# Mutations in a minibinder against a toxin from Alphaproteobacteria

The target is a toxin from Alphaproteobacteria, with the sequence: MAEYVLSNKAADDLGRIYVYSAQTFGEARADAYFLGLRDCLYSLADNPRLGRPAELATAGLLRHEHGRHIVFYLMETSGIFVVRILHRGMDVPHHMDAEDGSL

The starting minibinder has the sequence: NKKKELQKELREARKKLIELLQILASMPGPDVREGIKEYAKATGKTEEEIKQQLKKLNEEIDKAAEKLKQQ

Folding the sequences together gives this model.
Amino acid sequence: MAEYVLSNKAADDLGRIYVYSAQTFGEARADAYFLGLRDCLYSLADNPRLGRPAELATAGLLRHEHGRHIVFYLMETSGIFVVRILHRGMDVPHHMDAEDGSL
Amino acid sequence: NKKKELQKELREARKKLIELLQILASMPGPDVREGIKEYAKATGKTEEEIKQQLKKLNEEIDKAAEKLKQQ
Repeated sequence: MAEYVLSNKAADDLGRIYVYSAQTFGEARADAYFLGLRDCLYSLADNPRLGRPAELATAGLLRHEHGRHIVFYLMETSGIFVVRILHRGMDVPHHMDAEDGSL
Repeated sequence: NKKKELQKELREARKKLIELLQILASMPGPDVREGIKEYAKATGKTEEEIKQQLKKLNEEIDKAAEKLKQQ
């Protein structure tokens, strides 16, 4: 079975997304958004080609939009490695450069 | 009502999953994969037990979501 693995920052991203969504739109809508986002991660793990090249410094990095967020990930032999889950309006090169420097 | 009850089940399973993922992400190492190894050491559990805990929570979410589609 194809799997997704979260980086530590991606796991934190997921938690922050839920908290913000629940505070802004209520728990029912936040739960529905979480379910859709998790299903998106499963779909990407099963078919990594659903995303497109992120065109950032990290070689092989892919991106896929889900709702208001972009999932950044790498292919692995048996699934994907999720690098970050960032809001569409963020300064992606800045957030990704800091993450790449940390790795 | 049944729909509200299923929504609560989904919410509880999602809450537990995010909490566990955040615990694993707080462990030493670069990712959740390494976090499972460190959390197993810290708790005296096996890595397989923790992986099964994650799997079970995801299955609970799947079951609640599928039942909600049928409501």

All structures and binding changes described here are computational predictions, not measurements.

## Asp31 to Pro

Binder Asp31, in the loop before helix 2, rests against target Phe81. The model predicts that proline here greatly weakens the interface. The variant cannot be placed reliably on the target, so its contacts are unknown. Proline restricts the backbone and may deny the loop the shape it needs. The starting sequence remains the working design.

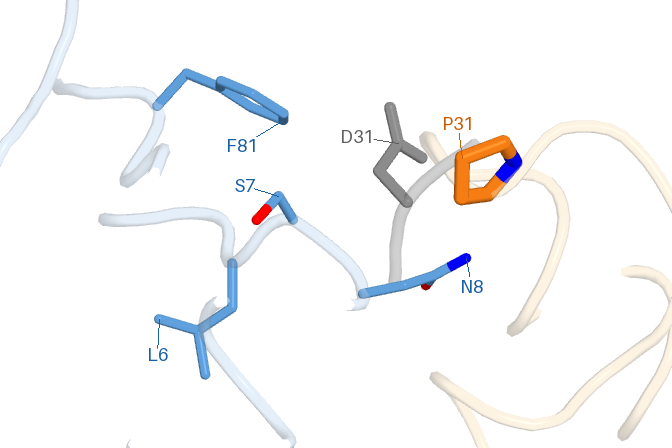
Binder Asp31 to Pro, overlaid on the earlier pose, with the old side chain gray, the new one orange and target Leu6, Ser7, Asn8 and Phe81 blue. Dashes in these pictures mark polar contacts in a single prediction; only those that persist from model to model count as bonds in the text.

## Asp31 to Asn

Asparagine keeps the shape of binder Asp31 beside target Phe81 but removes its charge. Predicted binding stays about level, and the mutation is not kept. Asn31 still lies against Phe81, which suggests that the charge is dispensable.

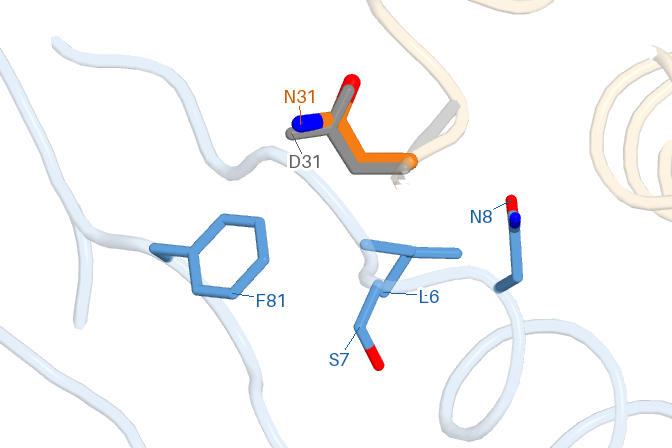
Binder Asp31 to Asn, with target Leu6, Ser7, Asn8 and Phe81.

## Asp62 to Tyr

Binder Asp62, in helix 3, forms a salt bridge with target Arg38 while sitting near the like charge of target Asp39. With tyrosine in its place, modelled binding is severely impaired, so aspartate stays. No dependable bound structure emerges. Losing the salt bridge and adding a bulky ring may cost more than relieving the repulsion gains.

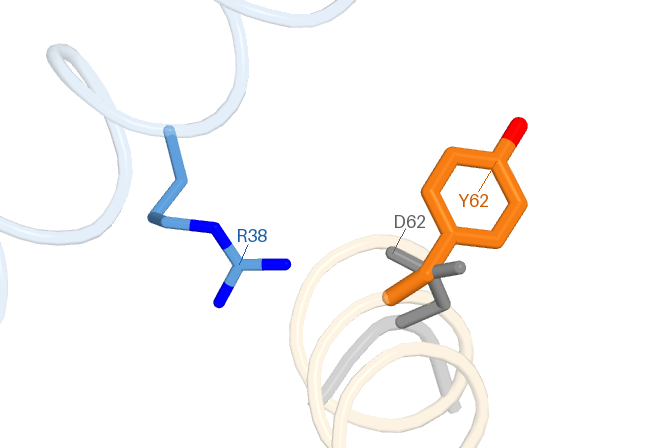
Binder Asp62 to Tyr, with target Arg38.

## Val32 to Asn

Binder Val32, in helix 2, touches target Leu6, shares a main-chain hydrogen bond with it and makes a backbone hydrogen bond to target Asn8. With asparagine, the binder is predicted to bind about as tightly, and the working design is unchanged.

Asn32 retains only the main-chain bond to Leu6, while binder Pro30 and Asp31 gain backbone hydrogen bonds to target Asn8. These may offset the lost contacts.

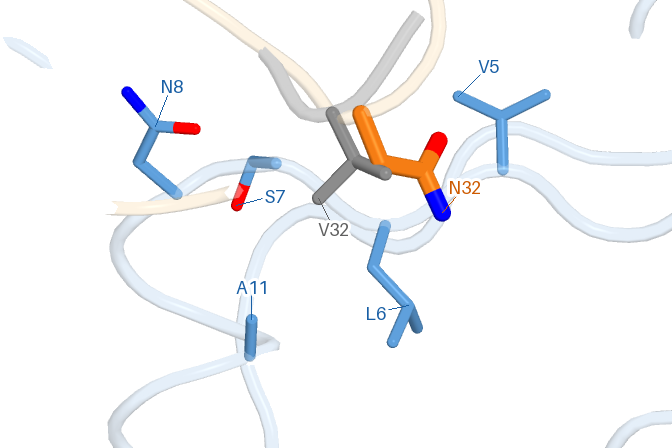
Binder Val32 to Asn, with target Val5, Leu6, Ser7, Asn8 and Ala11.

## Arg33 to Lys

Binder Arg33, in helix 2, lies against target Val5 and forms a salt bridge with target Glu76. If it became lysine, binding would be expected to suffer badly, so arginine is retained. The model finds no trustworthy placement for the variant. Since lysine is also positive, arginine's reach or its broad guanidinium group probably matters.

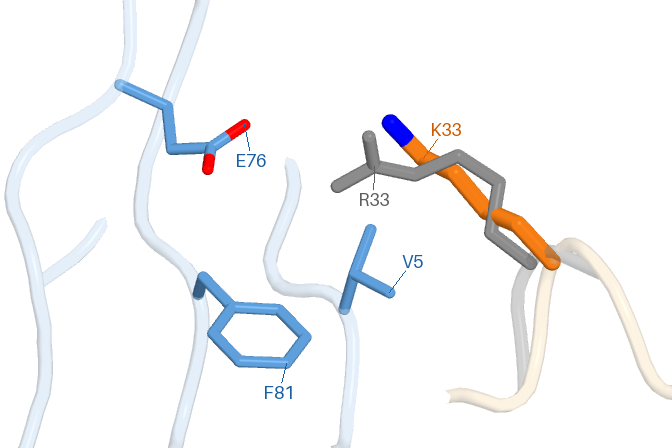
Binder Arg33 to Lys, with target Val5, Glu76 and Phe81.

## Ile18 to Leu

Binder Ile18, in helix 1, contacts the rings of target Tyr18 and Phe34. The model predicts that leucine greatly strengthens the interface, and this variant becomes the working design.

Binder Leu18 keeps those contacts and also reaches target Leu14. Farther along, binder Ala25, Pro30 and Asp31 gain backbone hydrogen bonds to target Asn8. Leucine branches farther from the backbone than isoleucine, which may suit both the helix and this hydrophobic patch.

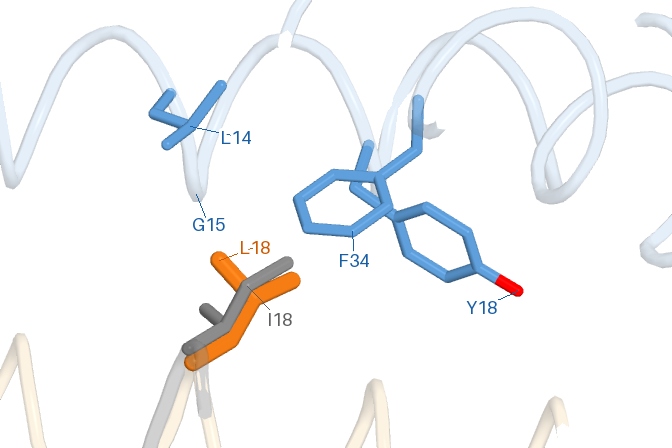
Binder Ile18 to Leu, with target Leu14, Gly15, Tyr18 and Phe34.

## Arg33 to Ser

Serine shortens and neutralizes binder Arg33, the partner of target Val5 and Glu76. Predicted binding falls sharply, and the mutation is discarded.

Ser33 only grazes Val5, and the salt bridge is gone. Binder Ala65 gains contact with target Leu35, but binder Leu17 leaves target Phe34, and binder Pro30 and Asp31 lose their bonds to target Asn8. As with lysine, the likely problem is the absence of arginine's long reach toward Glu76.

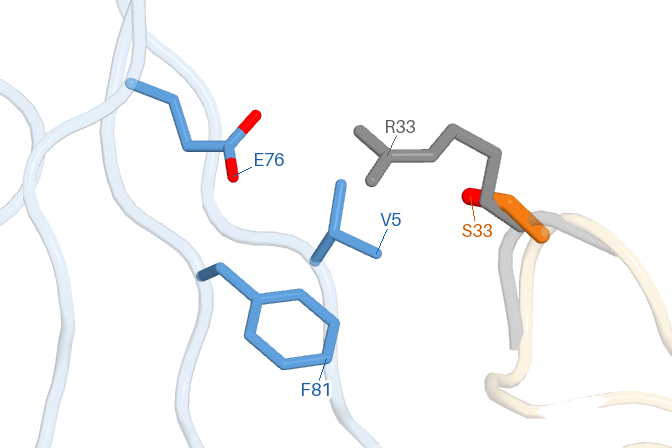
Binder Arg33 to Ser, with target Val5, Glu76 and Phe81.

## Val32 to His

In the working design, binder Val32 meets target Leu6 through packing and a main-chain hydrogen bond. With histidine, computed binding is strongly impaired, so valine stays.

His32 preserves these interactions, touches target Val5 and adds a hydrogen bond to the Leu6 backbone. The contacts do not explain the loss. Because asparagine is tolerated in the starting design, the ring's bulk is a likelier cause than polarity alone.

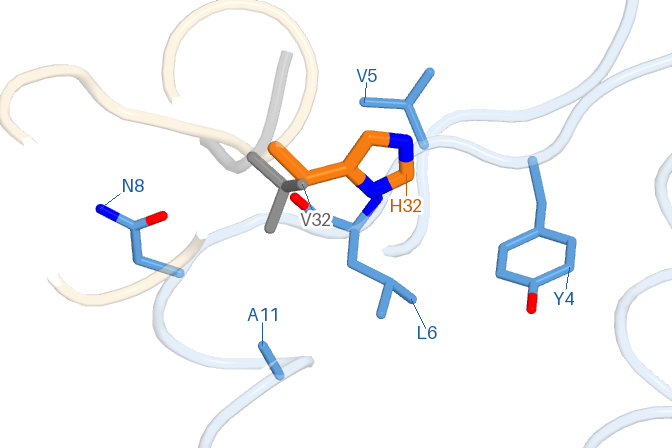
Binder Val32 to His, with target Tyr4, Val5, Leu6, Asn8 and Ala11.

## Leu18 to Tyr

Binder Leu18 sits among target Leu14, Tyr18 and Phe34. If tyrosine replaced it, binding would be heavily compromised according to the model, and leucine is kept. The bound arrangement is too uncertain to read. The larger ring may fit poorly, or its hydroxyl may be costly to bury in a nonpolar patch.

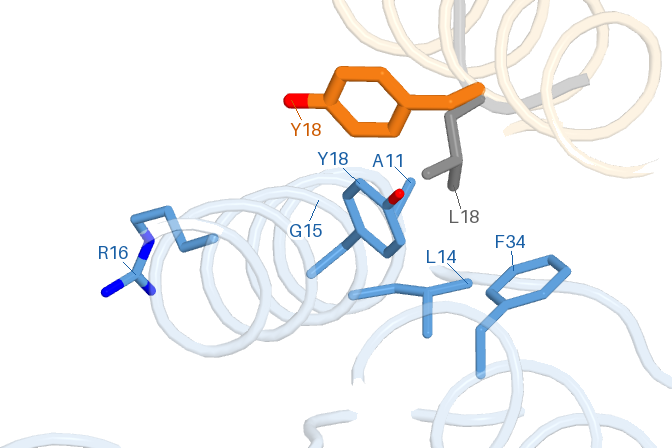
Binder Leu18 to Tyr, with target Leu14, Gly15, Tyr18 and Phe34 among the residues drawn.

## Arg14 to Tyr

Binder Arg14, in helix 1, lies against target Tyr18 and Phe34, hydrogen bonds to that tyrosine and forms a salt bridge with target Asp31. The model predicts that mutating it to tyrosine weakens the interface greatly, and the variant is set aside.

Binder Tyr14 touches the same residues and hydrogen bonds to target Tyr18 and Asp31. Binder Lys15 and Ala65 gain contact with target Tyr18 and Leu35, respectively. However, binder Leu17 parts from target Phe34, and binder Pro30 and Asp31 lose their bonds to target Asn8. The rigid ring may shift how the whole binder sits.

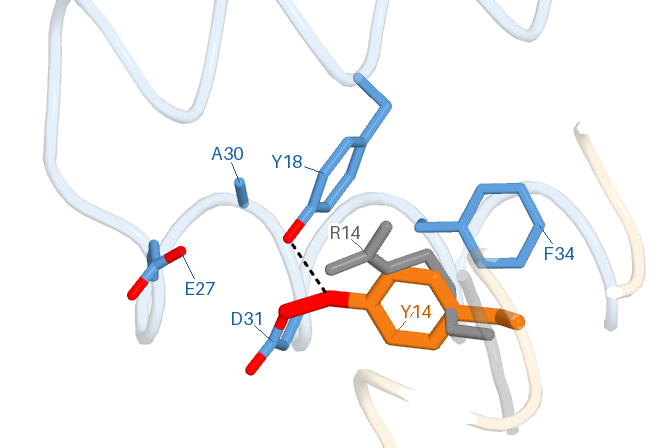
Binder Arg14 to Tyr, with target Tyr18, Glu27, Ala30, Asp31 and Phe34.

## Arg14 to Ile

Isoleucine puts a shorter, nonpolar side chain where binder Arg14 meets target Tyr18, Asp31 and Phe34. Predicted binding goes up, and the mutation joins Leu18 in the working design.

Ile14 fits against the same residues without the hydrogen bond or salt bridge. Binder Lys15 now touches target Tyr18 and forms a salt bridge with target Glu27, while binder Ala65 meets target Leu35. Unlike tyrosine, isoleucine leaves the binder's Leu17 and loop contacts intact. Compact packing and the new neighboring salt bridge plausibly outweigh the lost polar bonds.

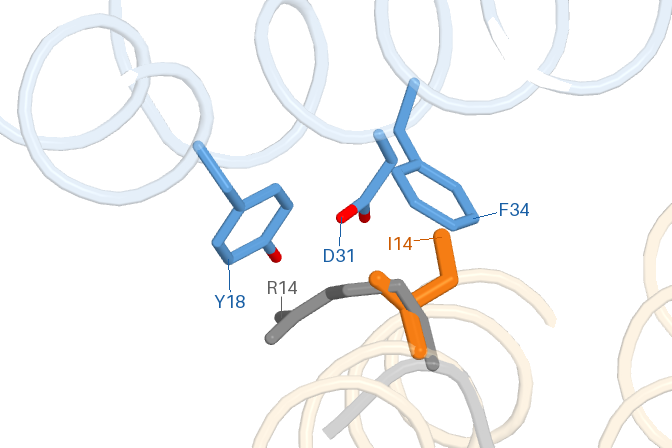
Binder Arg14 to Ile, with target Tyr18, Asp31 and Phe34.

## Asp31 to Tyr

Binder Asp31 now makes a backbone hydrogen bond to target Asn8 as well as touching target Phe81. With tyrosine here, modelled binding is severely impaired, and the mutation is dropped.

Tyr31 still meets Phe81 but loses the bond to Asn8, which gains backbone hydrogen bonds from binder Pro30 and Val32. The large ring may push the loop into a less favorable arrangement.

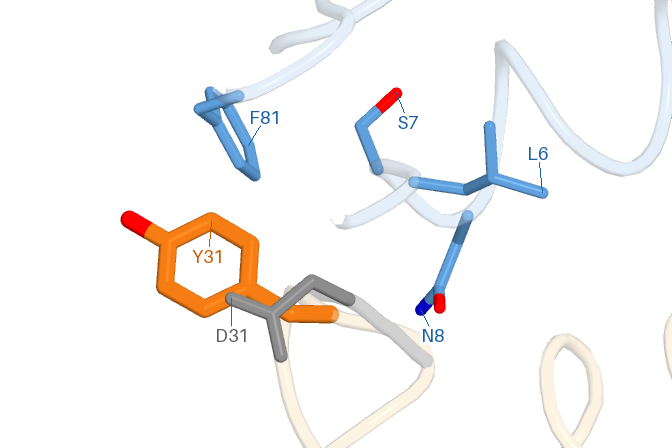
Binder Asp31 to Tyr, with target Leu6, Ser7, Asn8 and Phe81.

## Asp31 to Ile

Isoleucine places a branched hydrocarbon where binder Asp31 contacts target Asn8 and Phe81. In the model, the binder appears to bind less tightly, so aspartate remains.

Ile31 touches target Ser7 and Phe81, and the backbone bond to Asn8 passes to binder Val32. Of the replacements tried, only asparagine is tolerated. Aspartate and asparagine often stabilize turns and the starts of helices, so local shape may matter more here than extra packing.

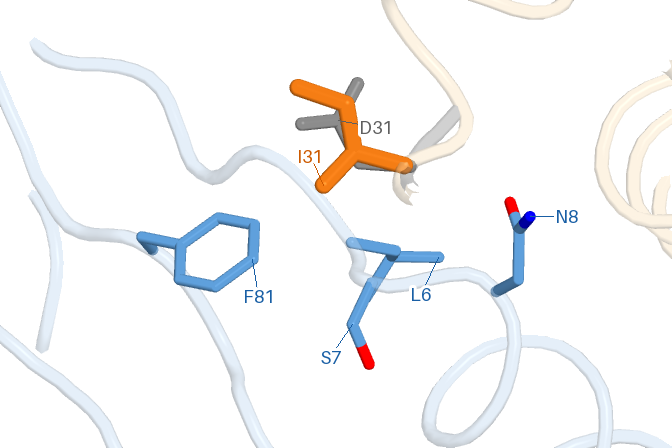
Binder Asp31 to Ile, with target Leu6, Ser7, Asn8 and Phe81.

## Gln22 to Ile

Binder Gln22, in helix 1, hydrogen bonds to target Asp12. If it became isoleucine, predicted binding would be largely untouched, and the mutation is not carried forward. Ile22 simply rests against Asp12, suggesting that the hydrogen bond adds little or that packing makes up for it.

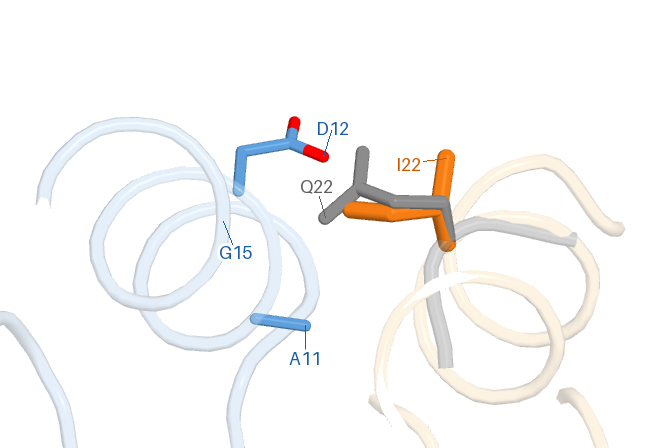
Binder Gln22 to Ile, with target Ala11, Asp12 and Gly15.

## Leu10 to Phe

Binder Leu10, in helix 1, contacts target Asp31 and Leu35. The model predicts that phenylalanine leaves the interface about as strong, and leucine stays.

Phe10 has the same partners. In helix 3, binder Ile61 and Ala65 lose contact with target Arg38 and Leu35, respectively, and binder Asp62 nears the like charge of target Asp39. The ring seems to be accommodated by a rearrangement with little net effect.

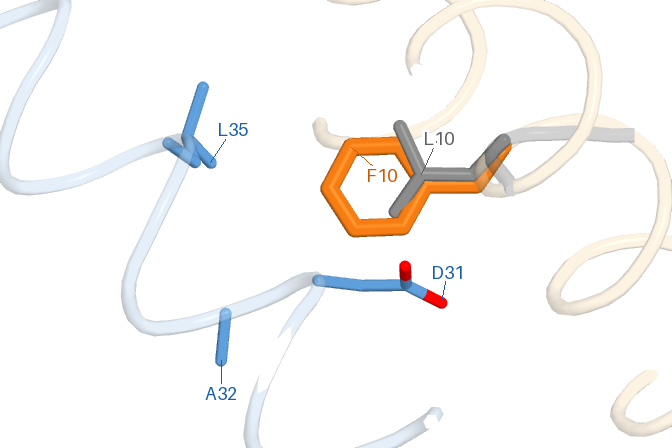
Binder Leu10 to Phe, with target Asp31, Ala32 and Leu35.

## Asn58 to Asp

Binder Asn58, in helix 3, hydrogen bonds to target Arg38 and Tyr42, and aspartate gives this position a negative charge. Computed binding holds roughly steady, so asparagine is retained.

Asp58 keeps a backbone bond to Arg38 and the bond to Tyr42, and adds packing and a salt bridge with Arg38. Binder Leu17, however, loses contact with target Phe34. That loss, or the cost of stripping water from a charge, may cancel the gain.

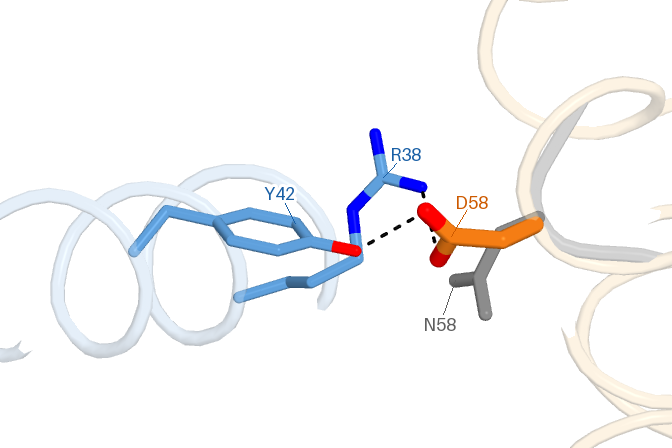
Binder Asn58 to Asp, with target Arg38 and Tyr42.

## Leu18 to Phe

Phenylalanine brings a nonpolar ring to the place where binder Leu18 meets target Leu14, Tyr18 and Phe34. The binder is predicted to bind about as tightly, and leucine is kept.

Phe18 holds these contacts and adds target Gly15. In possible offset, binder Lys15, Gln22 and Ala65 lose their respective interactions with target Tyr18, Asp12 and Leu35. Since a ring can fit, the hydroxyl is the likelier problem with tyrosine here, although that variant also differs in still having binder Arg14.

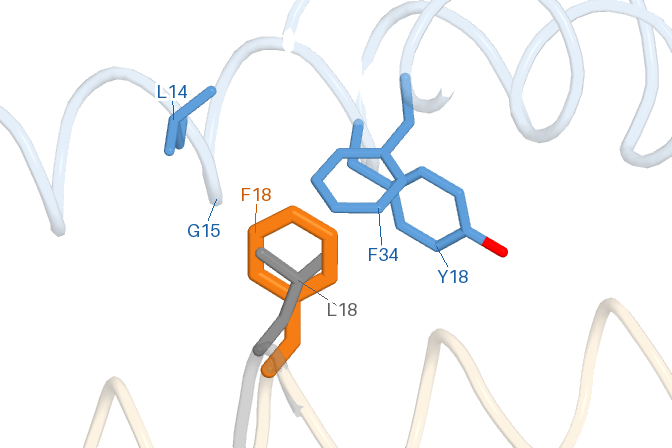
Binder Leu18 to Phe, with target Leu14, Gly15, Tyr18 and Phe34.

## The final design and the target's preferences

The best design overall combines Ile18 to Leu with Arg14 to Ile. Its interface is modelled with confidence, and its predicted binding is far better than that of the starting design.

Its sequence is: NKKKELQKELREAIKKLLELLQILASMPGPDVREGIKEYAKATGKTEEEIKQQLKKLNEEIDKAAEKLKQQ

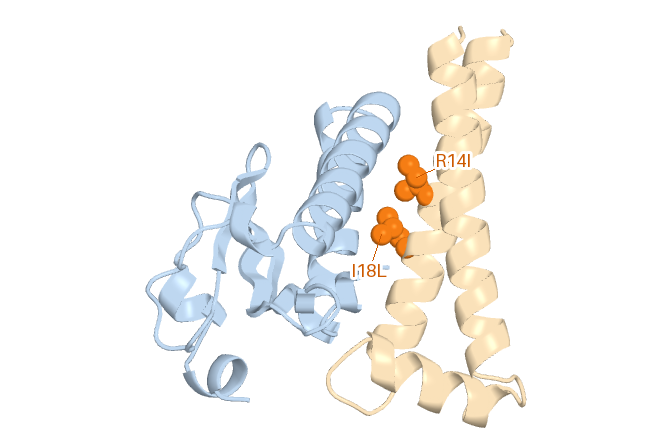
The final complex, with the target pale blue, the binder pale orange and the mutated binder side chains Ile14 and Leu18 as orange spheres.

The predictions favor nonpolar side chains on binder helix 1 against target Leu14, Tyr18 and Phe34. Binder position 18 does best with leucine or phenylalanine, and position 14 with isoleucine, while tyrosine is strongly disfavored at both. Beside this patch, binder Arg11 and Lys15 pair with target Glu27.

Along target Leu6 and Asn8, the modelled interface relies largely on backbone hydrogen bonds from the binder's loop and its flanking residues. The predictions favor a small polar residue, aspartate or asparagine, at binder position 31 over proline, tyrosine or isoleucine. At position 32 they favor compact valine or asparagine over histidine.

Binder positions 10, 22 and 58 each accept the replacement tried, without clear benefit. By contrast, the predictions strongly favor keeping binder Arg33 opposite target Glu76 and binder Asp62 opposite target Arg38, avoiding serine and even lysine at the former and tyrosine at the latter.